# Side-chain swaps in a minibinder against an HTH cro/C1-type domain-containing protein

The starting design was a 67-residue minibinder that laid two helices against its target, an HTH cro/C1-type domain-containing protein. All structures and binding outcomes described here were computed rather than measured.

Target sequence: MKRQVDYTWRVAELMAAAGMHNSTDLIPRLAERGIQLSRPQVYRVVHQRPERVSLQMMAALCDIFGCGVEDLITVTASDVRRKRASSAAATSPAPNVVQLNKSVRPRRARVLSDDD

Starting binder: SILAYLSAEEFHEMMDRLEGEFNEAVVKRLKSGEISDEEFHRAIKENIAYMRAVLEEFERLYRERNQ

Backbone model:
């Protein structure tokens, strides 16, 4: 039986909570710590959940946010034998979460749905 | 889609605007008590997935234009 291991990359949450509303706000903070990222690189770090990240990057992010590694990445592991049945852990996410995302996104958020 | 017509610079400006508007609004609602911490984290997670899809699609289209 195999083990399924996964992780959640929480940098976007920490950024927003710290008042950094744009990924590019990280660029000078990382530069102060010896890490030079371009605009597209920082977008990927925040939004494309990295498969590889240097320990130096991890340390820099921890210092920027004043947190530990366990705040940057949450790990899950389970047996593949049985898929987790839909969790009854609490009712489904509150409707406010779904509505909030839609209500805070501007009309231009239709970028992906505008196919020919 | 509009992504097919954007320069890299225009795309990055759009990404900045989308990020900034979302984060400003969600933090404002968290601080006002309109949403809970759990709702805040879920909204961020959903926006990450959306922003990732936008970034991936733009990179795909940009690559196609420059071949």
């Amino acid at each position: 039986m195999k083990r399924q291991v996964d992780y959640t990359w929480r940098v976007a949450e920490l950024m927003a909570a710290a008042g950094m509303h744009n990924s590019t706000d990280l660029i000078p903070r990382l530069a102060e710590r010896g890490i030079q990222l371009s605009r597209p690189q920082v977008y990927r770090v925040v939004h494309q959940r990295p498969e590889r990240v240097s320990l130096q990057m991890m340390a820099a992010l921890c210092d920027i946010f004043g947190c530990g590694v366990e705040d940057l990445i949450t790990v899950t592991a389970s047996d593949v034998r049985r898929k987790r049945a839909s969790s009854a852990a609490a009712t489904s996410p509150a409707p406010n979460v779904v509505q909030l995302n839609k209500s805070v996104r501007p009309r231009r958020a239709r970028v992906l749905s505008d196919d020919d | 889609s509009i992504l097919a017509y954007l320069s890299a610079e225009e795309f990055h400006e759009m990404m900045d605007r989308l990020e900034g508007e979302f984060n400003e609004a969600v933090v404002k609602r968290l601080k006002s008590g309109e949403i809970s911490d759990e709702e805040f984290h879920r909204a961020i997670k959903e926006n990450i997935a959306y922003m990732r899809a936008v970034l991936e699609e733009f990179e795909r289209l940009y690559r196609e234009r420059n071949q």

Target residues are always labelled as such below; all others belong to the binder.

On the first helix, His12, Met15 and Asp16 gathered around target Tyr43, and Asp16 formed a salt bridge with target Arg39. Glu19 hydrogen-bonded to target Ser23 and His47. The second helix ran past target Ala12, Glu13 and His47 to a salt bridge between Glu59 and target Arg44. Both helices also met the target's C-terminal stretch, from Val97 to Leu112.

## Leu3 to valine, His12 to arginine

With valine in place of Leu3 and arginine in place of His12, predicted affinity fell. Leu3, in the opening loop, had only grazed the target, whereas His12 had rested against target Arg39, Pro40 and Tyr43. The variant could not be placed reliably. A positive charge beside target Arg39 may have been unwelcome, though neither swap was tested alone.

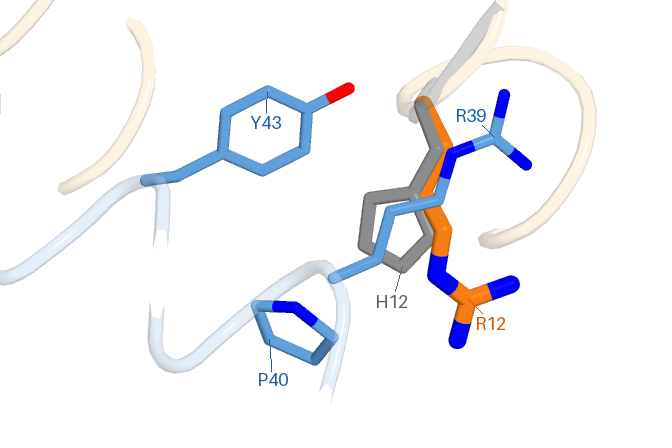
Arginine (orange) in place of His12 (gray), overlaid on the earlier pose, with target Arg39, Pro40 and Tyr43 in blue. The close-ups each come from a single predicted structure, whose polar contacts are dashed; a bond that most other predictions lack is treated as absent in the text.

## Asn23 to histidine, Arg52 to lysine

Histidine in place of Asn23, with lysine in place of Arg52, was disfavored by the calculation. The original residues had hydrogen-bonded to the target backbone at His21 and His47, respectively. No dependable pose emerged, but such bonds require precise reach, which even similar side chains may lack.

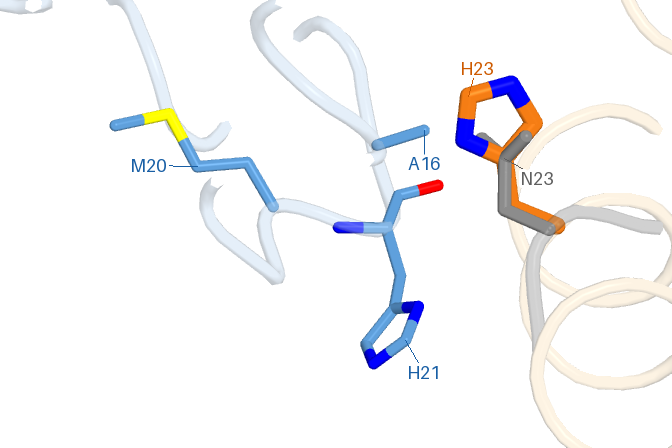
Histidine in place of Asn23, with target Ala16, Met20 and His21.

## Arg17 to histidine, His41 to methionine

Histidine in place of Arg17 and methionine in place of His41 were together expected to reduce affinity. Arg17 had sat near the like charge of target Arg108, and His41 had hydrogen-bonded to target Glu13. Losing that bond may have outweighed any relief of repulsion, although the new pose was uncertain.

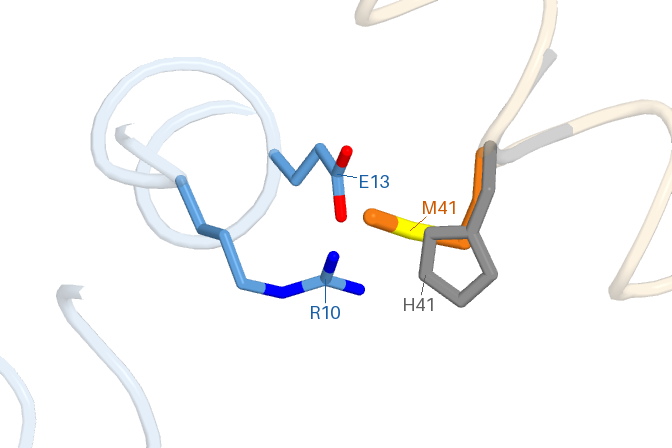
Methionine in place of His41, overlaid on the earlier pose, with target Arg10 and Glu13.

## Glu19 to isoleucine

Predicted affinity decreased with isoleucine in place of Glu19. The glutamate had nestled among target Asn22, Ser23, Tyr43 and His47. The variant found no convincing pose, plausibly because a branched hydrocarbon cannot accept the hydrogen bonds this polar site offers.

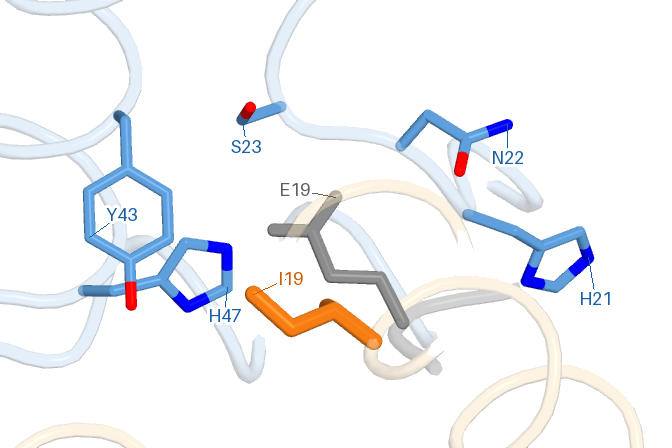
Isoleucine in place of Glu19, with target Asn22, Ser23, Tyr43 and His47.

## Arg17 to lysine, Glu46 to glutamine

Lysine in place of Arg17 and glutamine in place of Glu46 left predicted affinity about the same. Their respective contacts with target Arg108 and Asn101 disappeared, and the binder shifted, losing packing against target Val104 and Val111. The contacts did not explain why this cost so little. Neither swap was kept.

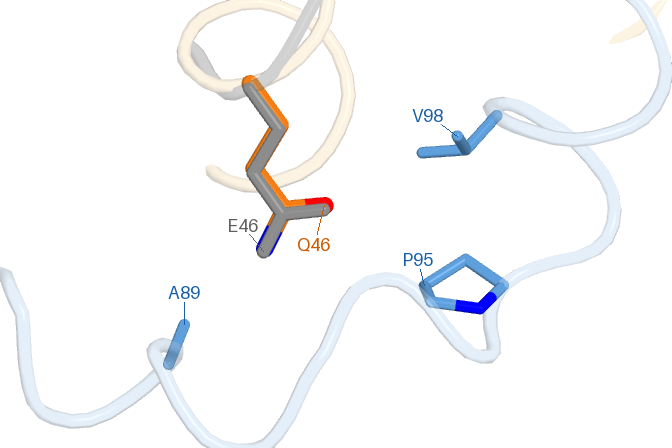
Glutamine in place of Glu46, with the old binder overlaid on the new pose and target Ala89, Pro95 and Val98.

## Ile2 to tryptophan, Arg52 to glutamate

The variant with tryptophan in place of Ile2 and glutamate in place of Arg52 was expected to be a weaker binder. Ile2 had touched target Val111, and Arg52 had lain along target His47 and Gln48. Without a reliable pose, either the added bulk or the loss of arginine's hydrogen bond could have been responsible.

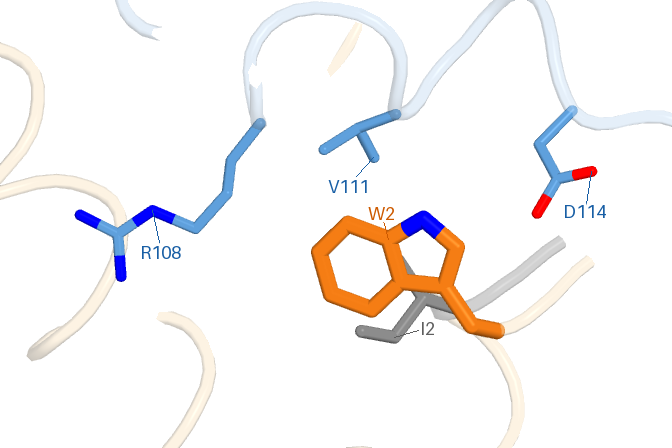
Tryptophan in place of Ile2, overlaid on the earlier pose, with target Arg108, Val111 and Asp114.

## Ile48 to methionine, Glu57 to arginine

With methionine in place of Ile48 and arginine in place of Glu57, predicted affinity rose sharply. On the second helix, Met48 retained the contact with target Ala12, perhaps fitting better because it is unbranched and flexible. Arg57 still leaned on target Leu112 and added hydrogen bonds to the target backbone at Leu112 and Ser113. Either swap could have mattered, and this variant replaced the start as the best design so far.

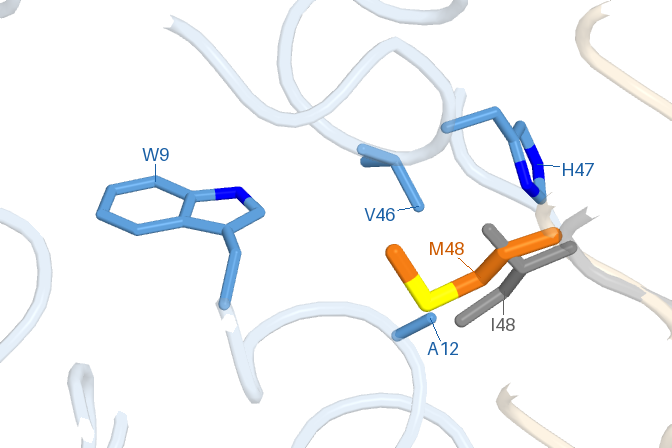
Methionine in place of Ile48, with target Trp9, Ala12, Val46 and His47.

## Glu19 to tyrosine, Phe40 to threonine

Tyrosine in place of Glu19, with threonine in place of Phe40, was strongly disfavored by the calculation. The pair removed the carboxylate bonded to target Ser23 and His47 and the ring lying against target Glu13. No trustworthy pose remained. As with isoleucine, losing Glu19 was a likely cause.

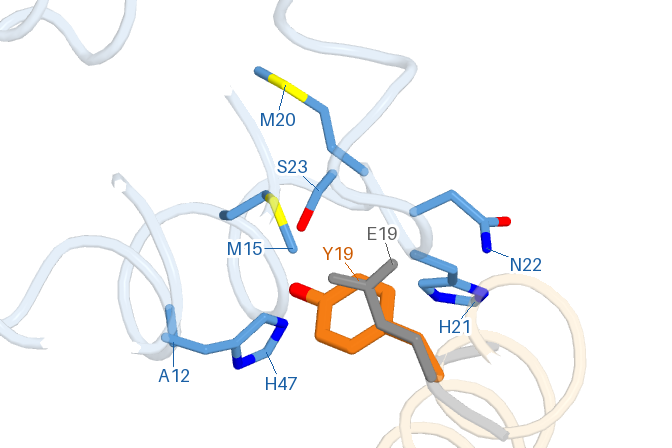
Tyrosine in place of Glu19, overlaid on the earlier pose, with target Asn22, Ser23 and His47.

## Asn23 to isoleucine, Arg29 to histidine

Isoleucine in place of Asn23 and histidine in place of Arg29 were expected to reduce affinity. Ile23 still touched target Ala16 and His21 but lacked asparagine's bond to the backbone. Farther along the first helix, the shorter His29 scarcely reached target Leu100. Either loss could have contributed.

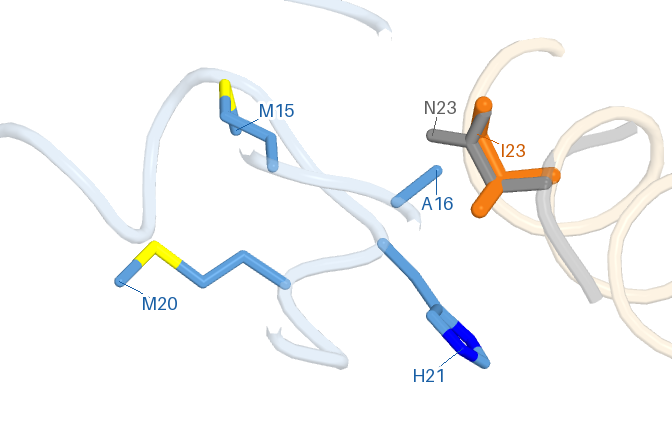
Isoleucine in place of Asn23, with target Ala16 and His21.

## Asp37 and Lys45 to glutamine

Glutamine in place of both Asp37 and Lys45 increased predicted affinity. Position 37 made no lasting target contact before or after. Lys45 had only brushed target Thr8, whereas Gln45 settled against it and hydrogen-bonded to the backbone of target Trp9. An amide pairs well with an exposed strand backbone, which may explain the gain, though the swaps were not separated. Both were carried forward.

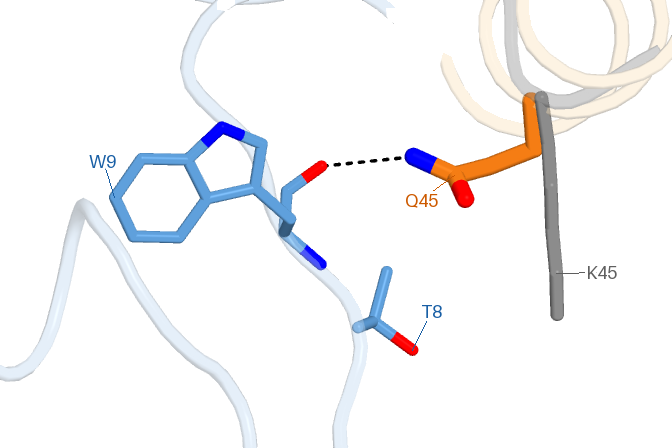
Glutamine in place of Lys45, with target Thr8 and Trp9.

## Ser1 to arginine, Arg29 to serine

With arginine in place of Ser1 and serine in place of Arg29, predicted affinity fell. The binder's N-terminus lost a backbone hydrogen bond to target Asp114, and Ser29 was apparently too short to reach target Leu100. Elsewhere, Glu46 lost its bond to target Asn101.

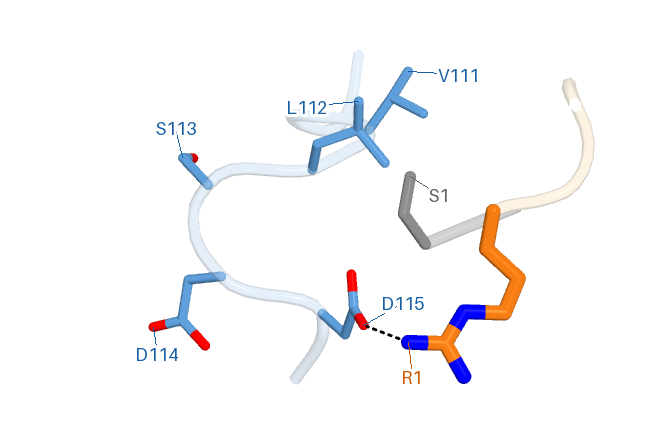
Arginine in place of Ser1, with target Val111 through Asp115.

## Leu61 to isoleucine

Isoleucine in place of Leu61 made little difference to predicted affinity and was not kept. Neither side chain, late in the second helix, steadily engaged the target.

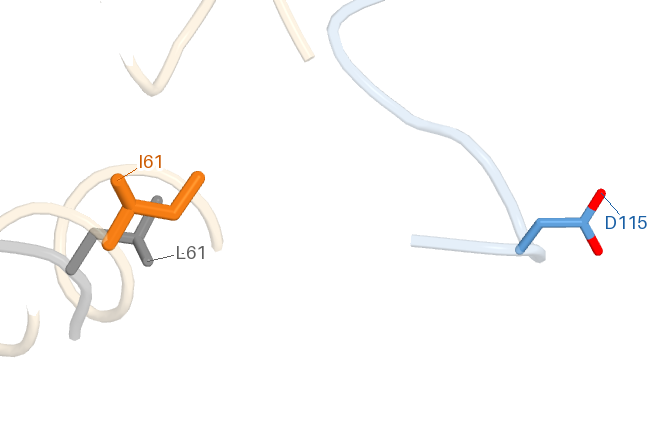
Isoleucine in place of Leu61, with target Asp115.

## His41 and Met51 to glutamate

Glutamate in place of both His41 and Met51 was disfavored by the calculation. Glu41 formed a salt bridge with target Arg10 but approached the negative target Glu13, whereas histidine had hydrogen-bonded to both. Met51 had rested on target His47; Glu51 bonded to target Tyr43 and His47, while Asp16 lost its bond to that tyrosine. Repulsion and the cost of burying charge may have outweighed the new bonds.

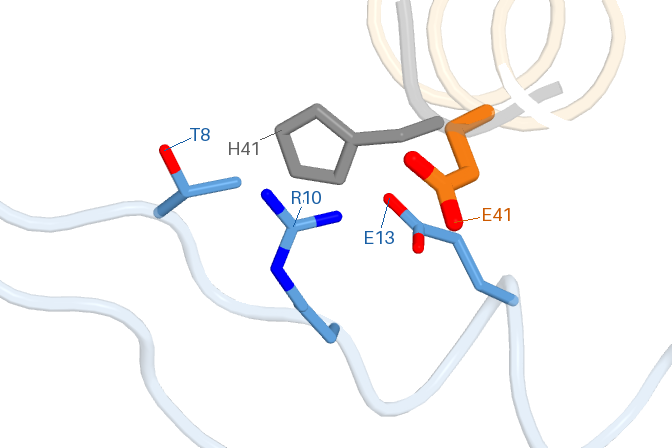
Glutamate in place of His41, with target Thr8, Arg10 and Glu13.

## Phe40 to glutamine, Glu46 to histidine

Glutamine in place of Phe40 and histidine in place of Glu46 left predicted affinity essentially unchanged. Position 40 let go of target Glu13, and position 46 exchanged its hydrogen bond to target Asn101 for packing. New bonds from Arg29 to target Ser103 and from Glu39 to target Asn96 may have compensated. Neither swap was retained.

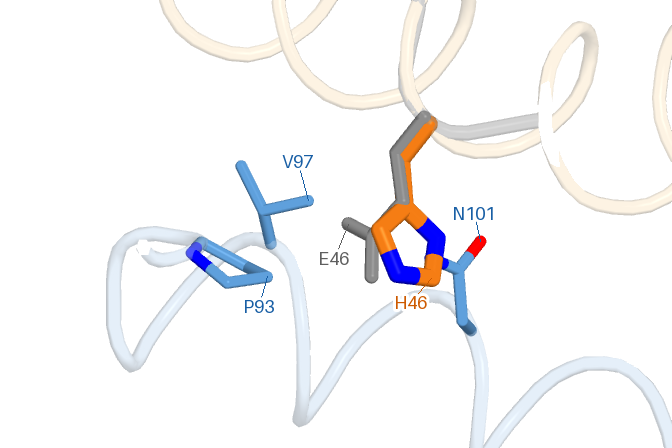
Histidine in place of Glu46, with target Pro93, Val97 and Asn101.

## Arg29 to glutamine, Met48 to histidine

The variant with glutamine in place of Arg29 and histidine in place of Met48 was expected to be a weaker binder. Gln29 traded target Leu100 for target Ser103 and Val104. His48 left target Trp9 and Ala12 to bond with the target backbone at Val46 and His47, and Gln45 lost its bond to the strand. The new polar contacts apparently did not repay these losses.

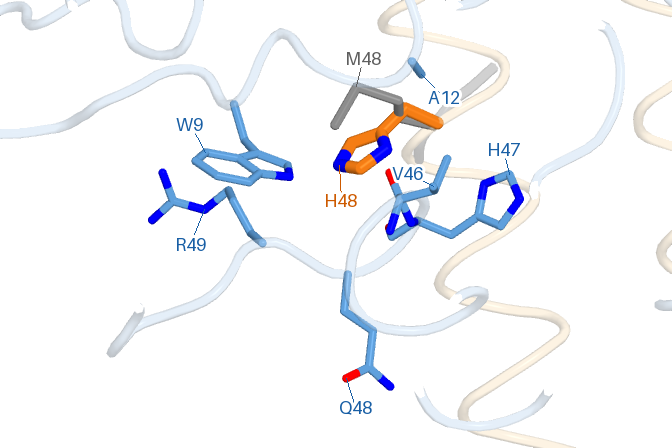
Histidine in place of Met48, with target Trp9, Ala12, Val46 and His47.

## Met15 to tyrosine

Tyrosine in place of Met15 was expected to enhance affinity. It preserved methionine's packing against target Tyr43 while also touching and hydrogen-bonding to target His47. A ring tipped with a hydroxyl seemed well suited to these polar aromatic neighbors. The swap joined the best design so far.

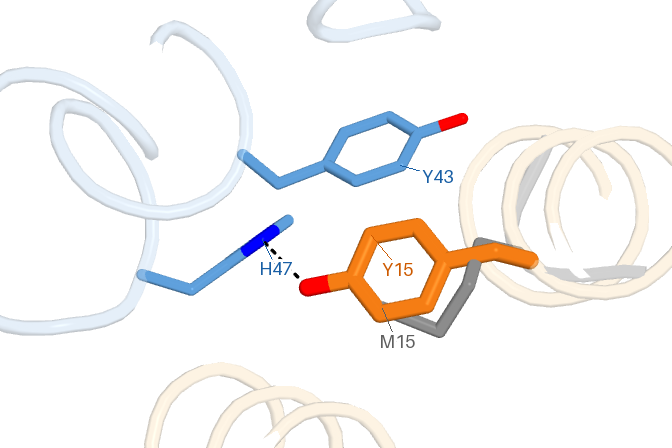
Tyrosine in place of Met15, with target Tyr43 and His47.

## Tyr50 to asparagine

With asparagine in place of Tyr50, predicted affinity held roughly steady. Tyrosine had lain against target Arg108 and Leu112 and bonded to the former's backbone. The smaller asparagine had no persistent partner, and the pose shifted, so the contacts left this tolerance unexplained. Tyr50 stayed.

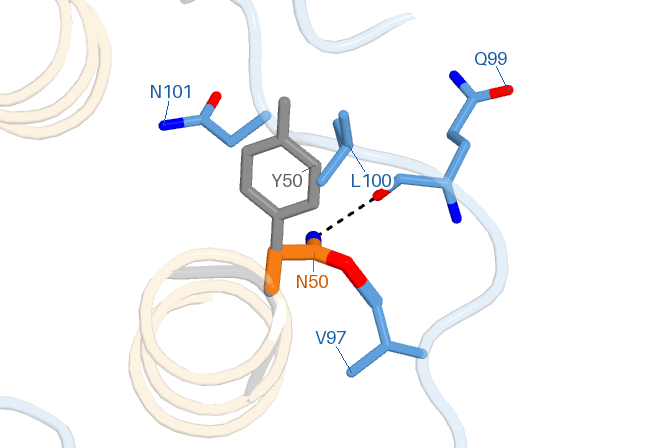
Asparagine in place of Tyr50, with the old binder overlaid on the new pose and target Val97, Gln99, Leu100 and Asn101.

## Arg57 to isoleucine

Isoleucine in place of Arg57 was about neutral in the calculation and was not adopted. It gave up both packing and backbone bonding at target Leu112. This suggested that the earlier large gain owed more to Met48, or to removing Glu57, than to arginine's own contacts.

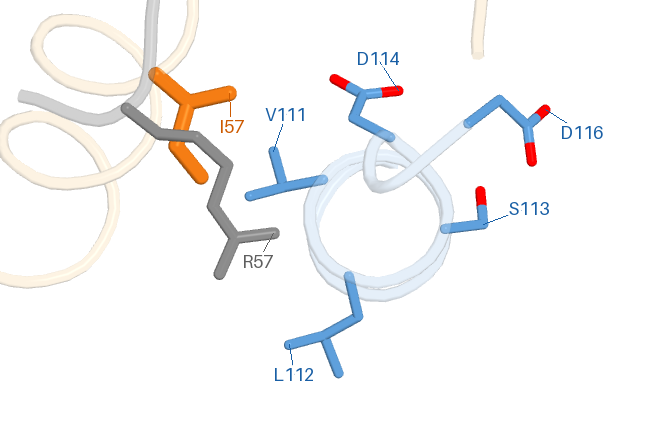
Isoleucine in place of Arg57, with target Val111, Leu112, Ser113, Asp114 and Asp116.

## The best design and what this target wants

The best design overall carried Tyr15, Gln37, Gln45, Met48 and Arg57. It had a confidently modelled interface and was expected to be a much stronger binder than the start.

Final binder: SILAYLSAEEFHEMYDRLEGEFNEAVVKRLKSGEISQEEFHRAIQENMAYMRAVLERFERLYRERNQ

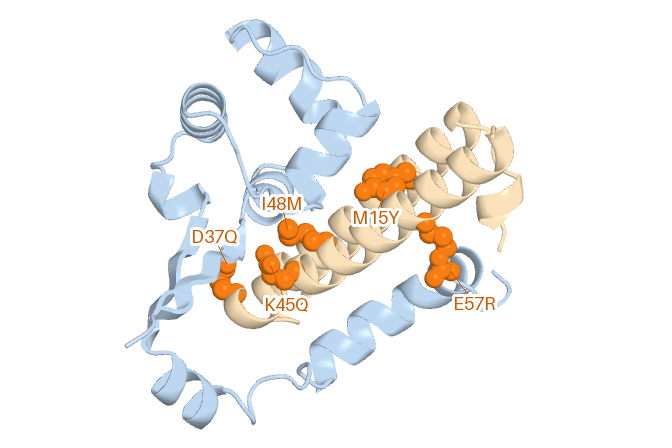
The final complex, with the target pale blue, the binder pale orange and side chains that differ from the start as orange spheres.

The predictions favored a polar and aromatic first helix around target Ser23, Arg39, Tyr43 and His47. Single swaps supported glutamate at position 19 and tyrosine at 15, while His12, Asp16 and Asn23 supplied neighboring hydrogen bonds. On the second helix, paired swaps pointed to histidine at 41, an amide at 45 beside the target strand, and a flexible nonpolar side chain at 48 against target Ala12. Positions 46, 50, 57 and 61 tolerated the alternatives tried in neutral variants.

The calculation disfavored variants that removed the Glu19 carboxylate, placed like charges beside target Arg39 or Glu13, or shortened Arg29 or Arg52. Only the first of these cautions rested on an isolated swap.